# Reading a nanobody interface one substitution at a time

The surface this nanobody covered was largely helical, with hydrophobic side chains set among charged ones and a stretch of strand along one edge. It belonged to a plasmid stabilization protein from Candidatus Nomurabacteria. Every structure and outcome here was predicted by computation, and none was checked at the bench.

Target: MDKNEKLLRKLSKEDRDRIILAVALIHSNDFQMLDFKKLSGVKDLYRVRVGKFRIKFRTHTTYNEIIEIVRRNDNTY

Starting nanobody: QVQLQESGGGSVQPGGSLTLSCAASGYTSFLKVMGWFRQAPGKENEGVAAIELFEGDTTYADSVKGRFTISRDNAKDTVYLRMNSLKPEDTAIYYCASGLKLRLSRERYNYWGQGTQVTVSS

Folding the sequences together gives this model.
Amino acid sequence: MDKNEKLLRKLSKEDRDRIILAVALIHSNDFQMLDFKKLSGVKDLYRVRVGKFRIKFRTHTTYNEIIEIVRRNDNTY
Amino acid sequence: QVQLQESGGGSVQPGGSLTLSCAASGYTSFLKVMGWFRQAPGKENEGVAAIELFEGDTTYADSVKGRFTISRDNAKDTVYLRMNSLKPEDTAIYYCASGLKLRLSRERYNYWGQGTQVTVSS
């Protein structure tokens, strides 16, 4: 079981569902409902805020790659 | 960003059993629901069974309740459809699909396999 699946299994259903929906939207290049932002100084790297979490992803020519999902704290991103 | 591949189809006599498998690859950590659909010649695609991969909840079409069982193997991102007491009317191409809602409506599913044939005849 990989790191992301282990995280998702520990979360409440509400948090898990929100993260999974956000990932689906990232994978389909559907950013209009997402709180997303390009990360300065790094090519093709973005973050999405989802409740208590942030999702970092990288764009590629034909797909988007989920890099990490982390619990947010008040002083990051 | 997910690929699905079905296996386990074949021919069987009425009353027989088959088990279908669906292997998922790609970004499988975020899979939430997987389901089985079928299409017989001249008929519309219909939902057969679905499972929610985190909580384990299932749903079945009335026509297969008590005969078919959907289950999962989390270690391999594989879902199974065990089909018992097969009838000629179960003859169809069976498709595996992945989506976000535990429903038997095909529009709730975003990724689809290529299908595997199940034939029930004497």

Numbering ran sequentially along each chain, not by an antibody scheme. Substitutions were always in the binder, and each trial was compared with the template, meaning the best design up to that point.

## CDR1, CDR2 and the central helix

The first trial made the change Tyr27Gln/Glu52Asp/Leu53Thr, and the predicted outcome was improved binding. In CDR1, Tyr27 had rested against target His27 and Glu65. Gln27 stayed against Glu65, reached Ile66, and hydrogen-bonded to His27 and the Ile66 backbone. In CDR2, position 52 made no stable contact either way, while Thr53 gained a backbone hydrogen bond to target Arg9. Binder Tyr111 also picked up a hydrogen bond to His27. This trial could not apportion the credit, and all three substitutions entered the template.

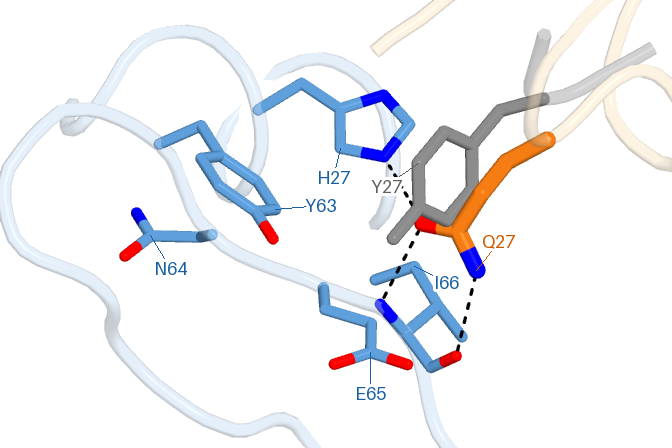
Tyr27Gln beside target His27, Glu65 and Ile66, with the old side chain gray, the new one orange and target residues blue. Only one of the repeated predictions is pictured each time, with dashes for its possible hydrogen bonds; the text follows the consensus of the predictions, so the two can differ.

Lys32His/Phe54Tyr/Leu100Tyr made predicted binding weaker. His32 lacked the lysine's salt bridge to target Asp17, and Tyr54 lost the phenylalanine's contact with Ile20. In CDR3, Tyr100 moved from target Ala24 to Ile20 and Leu21. The missing charge pair was a plausible cost, though not an isolated one, and the template stayed.

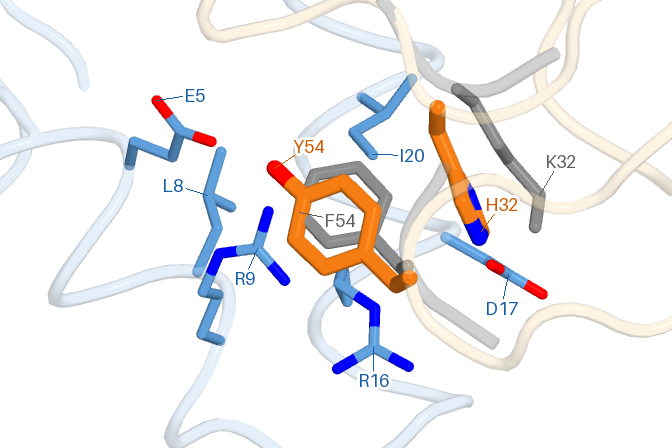
Phe54Tyr and Lys32His near target Leu8, Arg16, Asp17 and Ile20.

The takeaway for Leu100Val was that modelled binding improved. Leu100 had touched target Ala24, whereas Val100 sat against Asp17, Ile20 and Leu21. Binder Lys101 gained a salt bridge to Asp17, Lys32 packed against that aspartate, and Asn110 took over at Ala24. The compact, branched side chain apparently let CDR3 settle onto the helix. Val100 was carried forward.

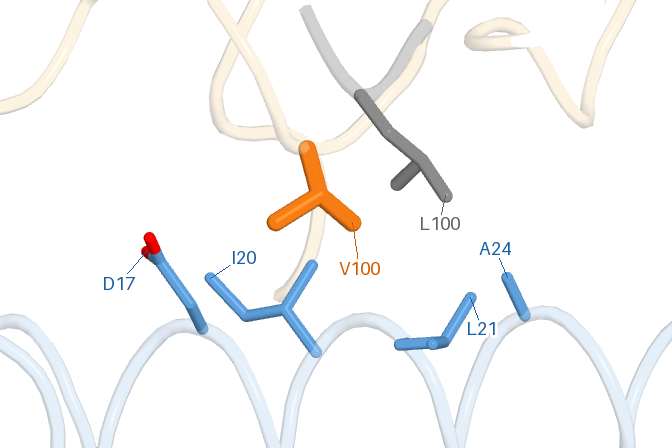
Leu100Val with target Asp17, Ile20, Leu21 and Ala24.

## The strand edge and the helical face

Next came the reversion Gln27Tyr, and the computed result was a large decline. The ring lay against target His27 and Glu65 but made neither of the glutamine's hydrogen bonds, and Val100 slipped off Asp17 and Leu21. This suggested that the amide, which can both donate and accept hydrogen bonds, suited the strand edge better than a ring.

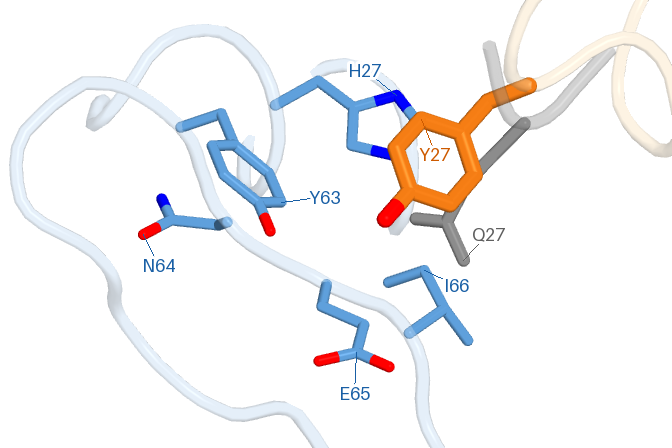
Gln27Tyr alongside target His27, Glu65 and Ile66.

Ser29Asp/Phe54Leu/Val100Pro made predicted binding far weaker. No reliable pose emerged, so only the old contacts offered clues. Ser29 had hydrogen-bonded to target Asp2 and touched Glu5, an uninviting place for another acid. Phe54 had covered Leu8, Arg9, Arg16 and Ile20, and proline could have distorted CDR3. Any of these might have contributed.

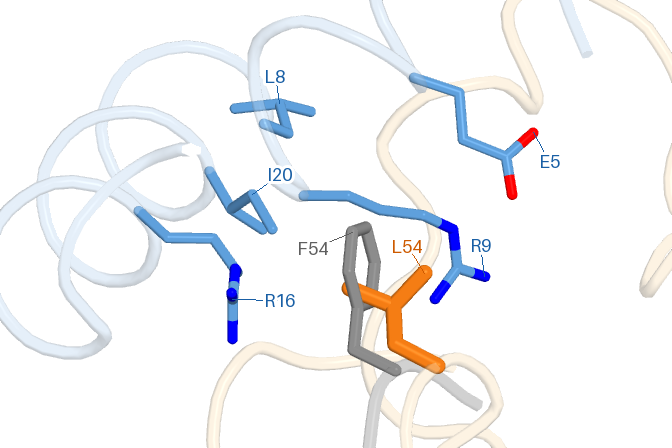
Phe54Leu, laid onto the template's pose, near target Leu8, Arg9, Arg16 and Ile20.

For Tyr111Phe, the upshot was that modelled binding deteriorated sharply. This CDR3 tyrosine had packed against target Ala24 and His27 and hydrogen-bonded to the latter. Without the hydroxyl, the ring merely touched His27, and binder Gln27 lost its own bond to that histidine. The hydroxyl seemed to help organize this corner.

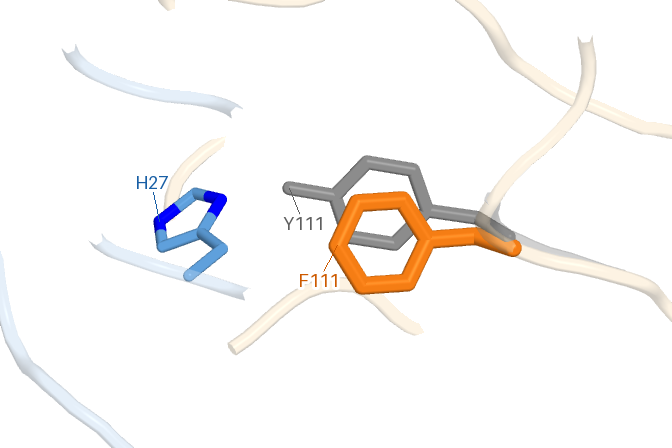
Tyr111Phe beside target His27, with the old binder laid onto the new pose.

With Val100Ala, the predicted outcome was a decline. Alanine still reached target Ile20 but no longer Asp17 or Leu21. Since valine had also beaten leucine, the site appeared to prefer an intermediate size.

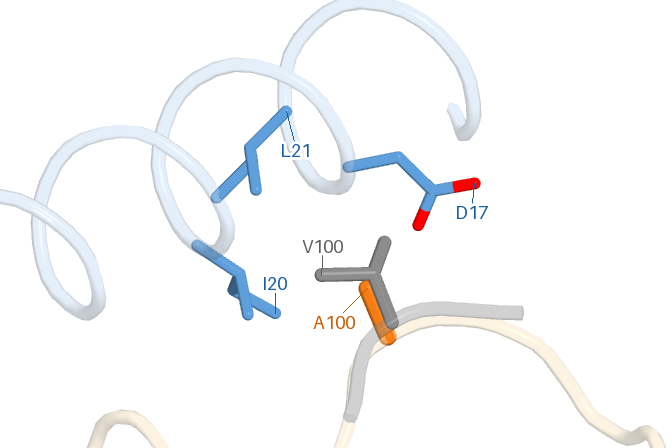
Val100Ala facing target Asp17, Ile20 and Leu21.

Gln27Trp left computed binding much weaker. The indole packed against target His27 and Ile66 without reproducing the amide's hydrogen bonds, and binder Phe30 lost touch with Ile66. As with tyrosine, aromatic bulk looked like a poor trade for well-placed polar groups.

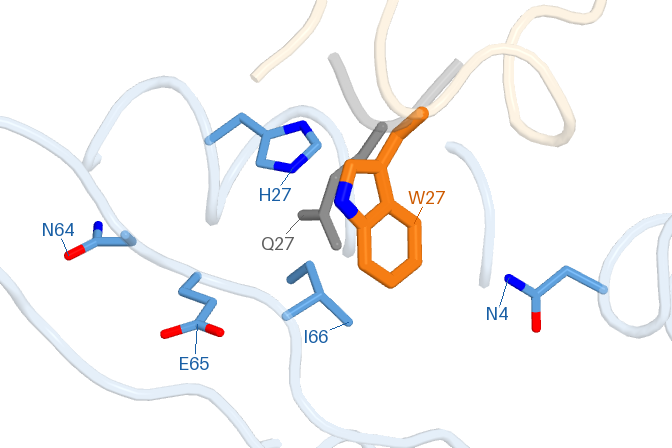
Gln27Trp next to target His27, Glu65 and Ile66.

## Around Asp17 and the hydrophobic patch

The takeaway for Lys32Asp/Lys101Arg/Tyr111Arg was a steep drop in predicted binding. The variant could not be placed with confidence. Both lysines had formed salt bridges with target Asp17, despite lying near Lys13. An aspartate at 32 would presumably have turned attraction to Asp17 into repulsion, but Tyr111 was lost too, so the cause stayed open.

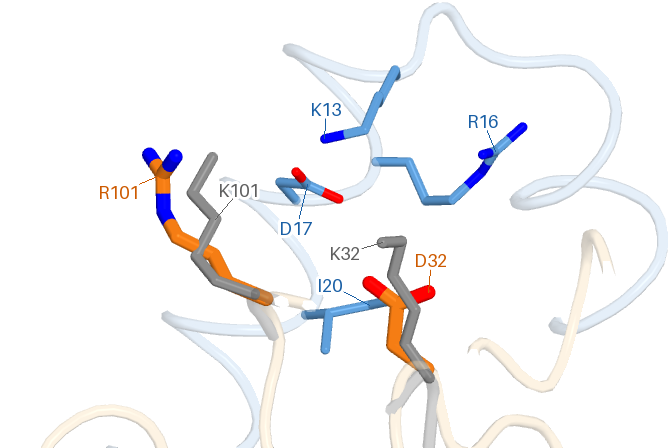
Lys32Asp and Lys101Arg, laid onto the template's pose, around target Lys13, Arg16 and Asp17.

The next change was Phe30Tyr/Lys32Arg/Thr53Tyr, and the modelled outcome was a large decline, again without a dependable pose. Phe30 had nestled among target Asn4, Leu8, Val23, Ile66 and Ile69, a mostly nonpolar setting that might not accommodate a hydroxyl. Arginine preserved the charge at 32 but changed the shape, and Tyr53 added bulk where threonine had only grazed Arg9. Their effects could not be separated.

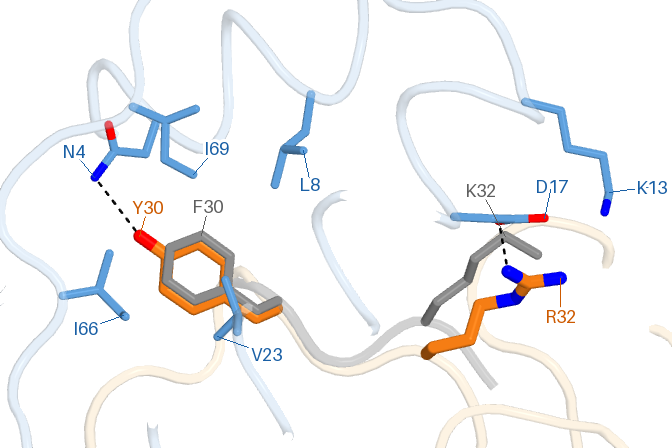
Phe30Tyr and Lys32Arg with target Leu8, Asp17, Val23, Ile66 and Ile69.

## CDR3 and its neighbours along the helix

Asn110Asp made predicted binding much weaker. Asn110 had leaned on target Ala24, while the aspartate found no lasting contact, and Val100 came away from Asp17 and Leu21. A charge may have been unwelcome beside that nonpolar spot, although so modest a contact hardly explained the size of the loss.

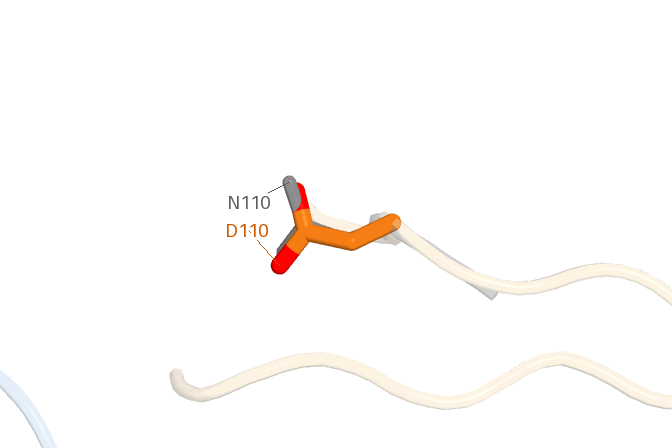
Asn110Asp, with the old binder laid onto the new pose and no target residue close enough to draw.

For Tyr111Leu, the message was that computed binding deteriorated. Leucine held neither target Ala24 nor His27, and Val100 lost Asp17 and Ile20. A hydrophobic side chain alone did not seem enough to replace the tyrosine.

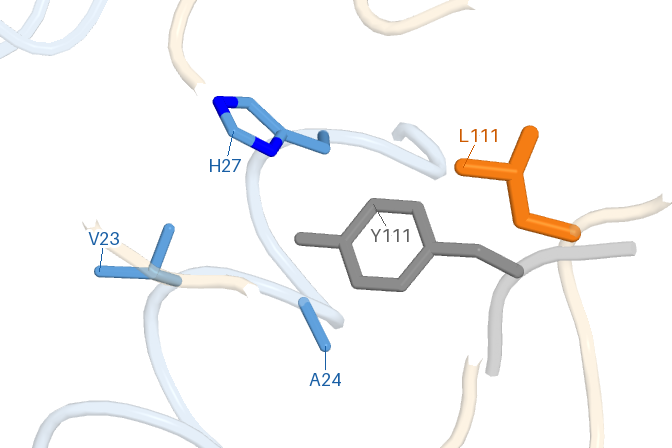
Tyr111Leu near target Val23, Ala24 and His27.

Lys32Pro was then tried, and the predicted outcome was a severe decline with no trustworthy pose. Lys32 had run along target Arg16 and Ile20 while pairing with Asp17. Proline removed that reach and charge and also restricts the backbone, so an altered CDR1 shape was as plausible a cause as the lost salt bridge.

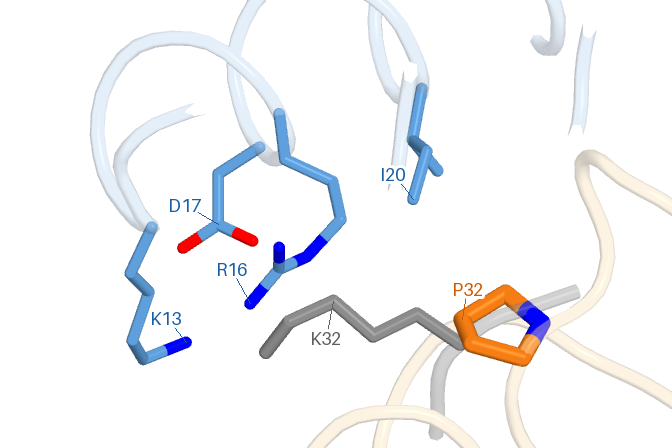
Lys32Pro opposite target Lys13, Arg16, Asp17 and Ile20.

Tyr111Asn made modelled binding weaker. The short amide formed no stable target contact, and the hydrogen bond from binder Gln27 to target His27 disappeared. Tyrosine's combination of reach and hydroxyl appeared to matter, but the contacts did not explain why leucine and asparagine cost less than phenylalanine.

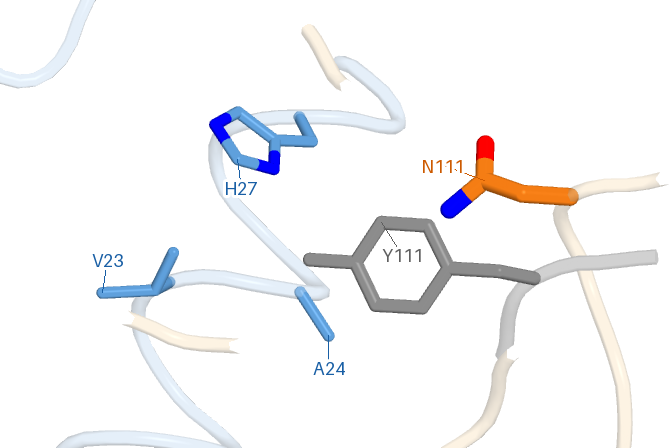
Tyr111Asn by target Val23, Ala24 and His27.

## CDR1 at the target's N-terminus

The takeaway for Ser29Thr/Phe30Thr/Tyr111Phe was that predicted binding fell sharply. No credible pose was found. Threonine kept a hydroxyl at 29 but was probably too small at 30 to span target Leu8, Val23, Ile66 and Ile69. Tyr111Phe had already been very costly alone, so neither threonine could be blamed individually.

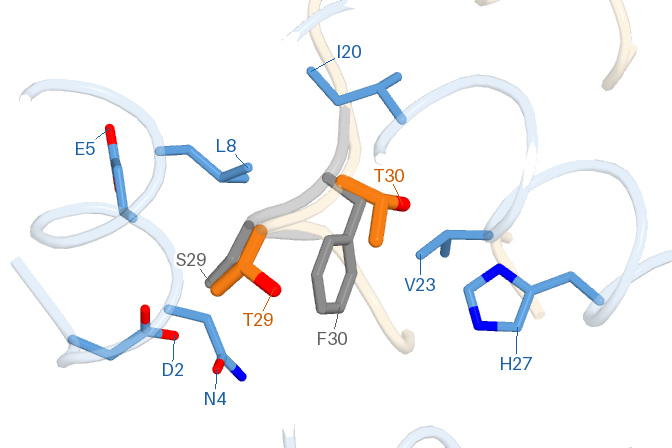
Phe30Thr and Ser29Thr, laid onto the template's pose, near target Asp2, Glu5, Leu8 and Val23.

With Gln27Asn/Ser29Trp/Phe54Tyr, the computed outcome was a large decline. The shorter Asn27 lost its hold on the target, and Tyr54 again missed Ile20. Trp29 gave up the hydrogen bond to Asp2 and spread across target Leu8, Val23, Ile66 and Ile69, while Phe30 left Asn4, Leu8 and Ile66. The tryptophan seemed to compete for a patch already occupied, though its own effect was not isolated.

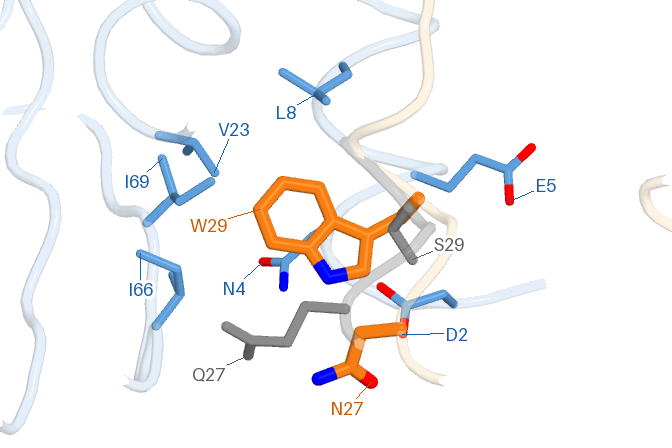
Ser29Trp and Gln27Asn with target Asp2, Leu8, Val23, Ile66 and Ile69.

## What this surface asked of a binder

The best design overall carried Tyr27Gln/Glu52Asp/Leu53Thr/Leu100Val. It was predicted to bind far better than the starting nanobody, with moderate confidence in the modelled interface.

Final nanobody: QVQLQESGGGSVQPGGSLTLSCAASGQTSFLKVMGWFRQAPGKENEGVAAIDTFEGDTTYADSVKGRFTISRDNAKDTVYLRMNSLKPEDTAIYYCASGVKLRLSRERYNYWGQGTQVTVSS

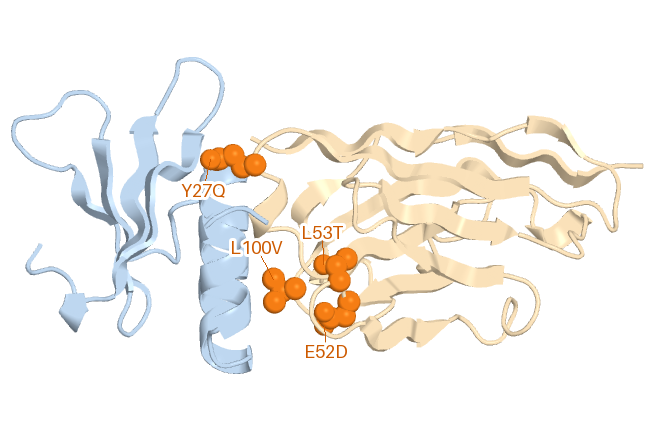
The whole final complex, with the target pale blue, the binder pale orange and side chains differing from the start as orange spheres.

The predictions favored hydrogen bonding around target His27, supplied by binder Gln27, which also reached the Ile66 backbone, and by Tyr111. Along the helix they favored a compact, branched Val100 against Ile20 and Leu21, a neutral Asn110 at Ala24, and Lys32 and Lys101 paired with Asp17.

The favored design also kept Phe30 in the hydrophobic patch, Phe54 across Leu8 and Ile20, and a small polar Ser29 at Asp2, although these, like Lys101, were only ever changed in combinations. Binder Glu55 paired with target Arg16 but was never varied.

The predictions argued against large aromatics at 27, proline at 32, leucine or alanine in place of Val100, an acid at 110, and every replacement tried for Tyr111.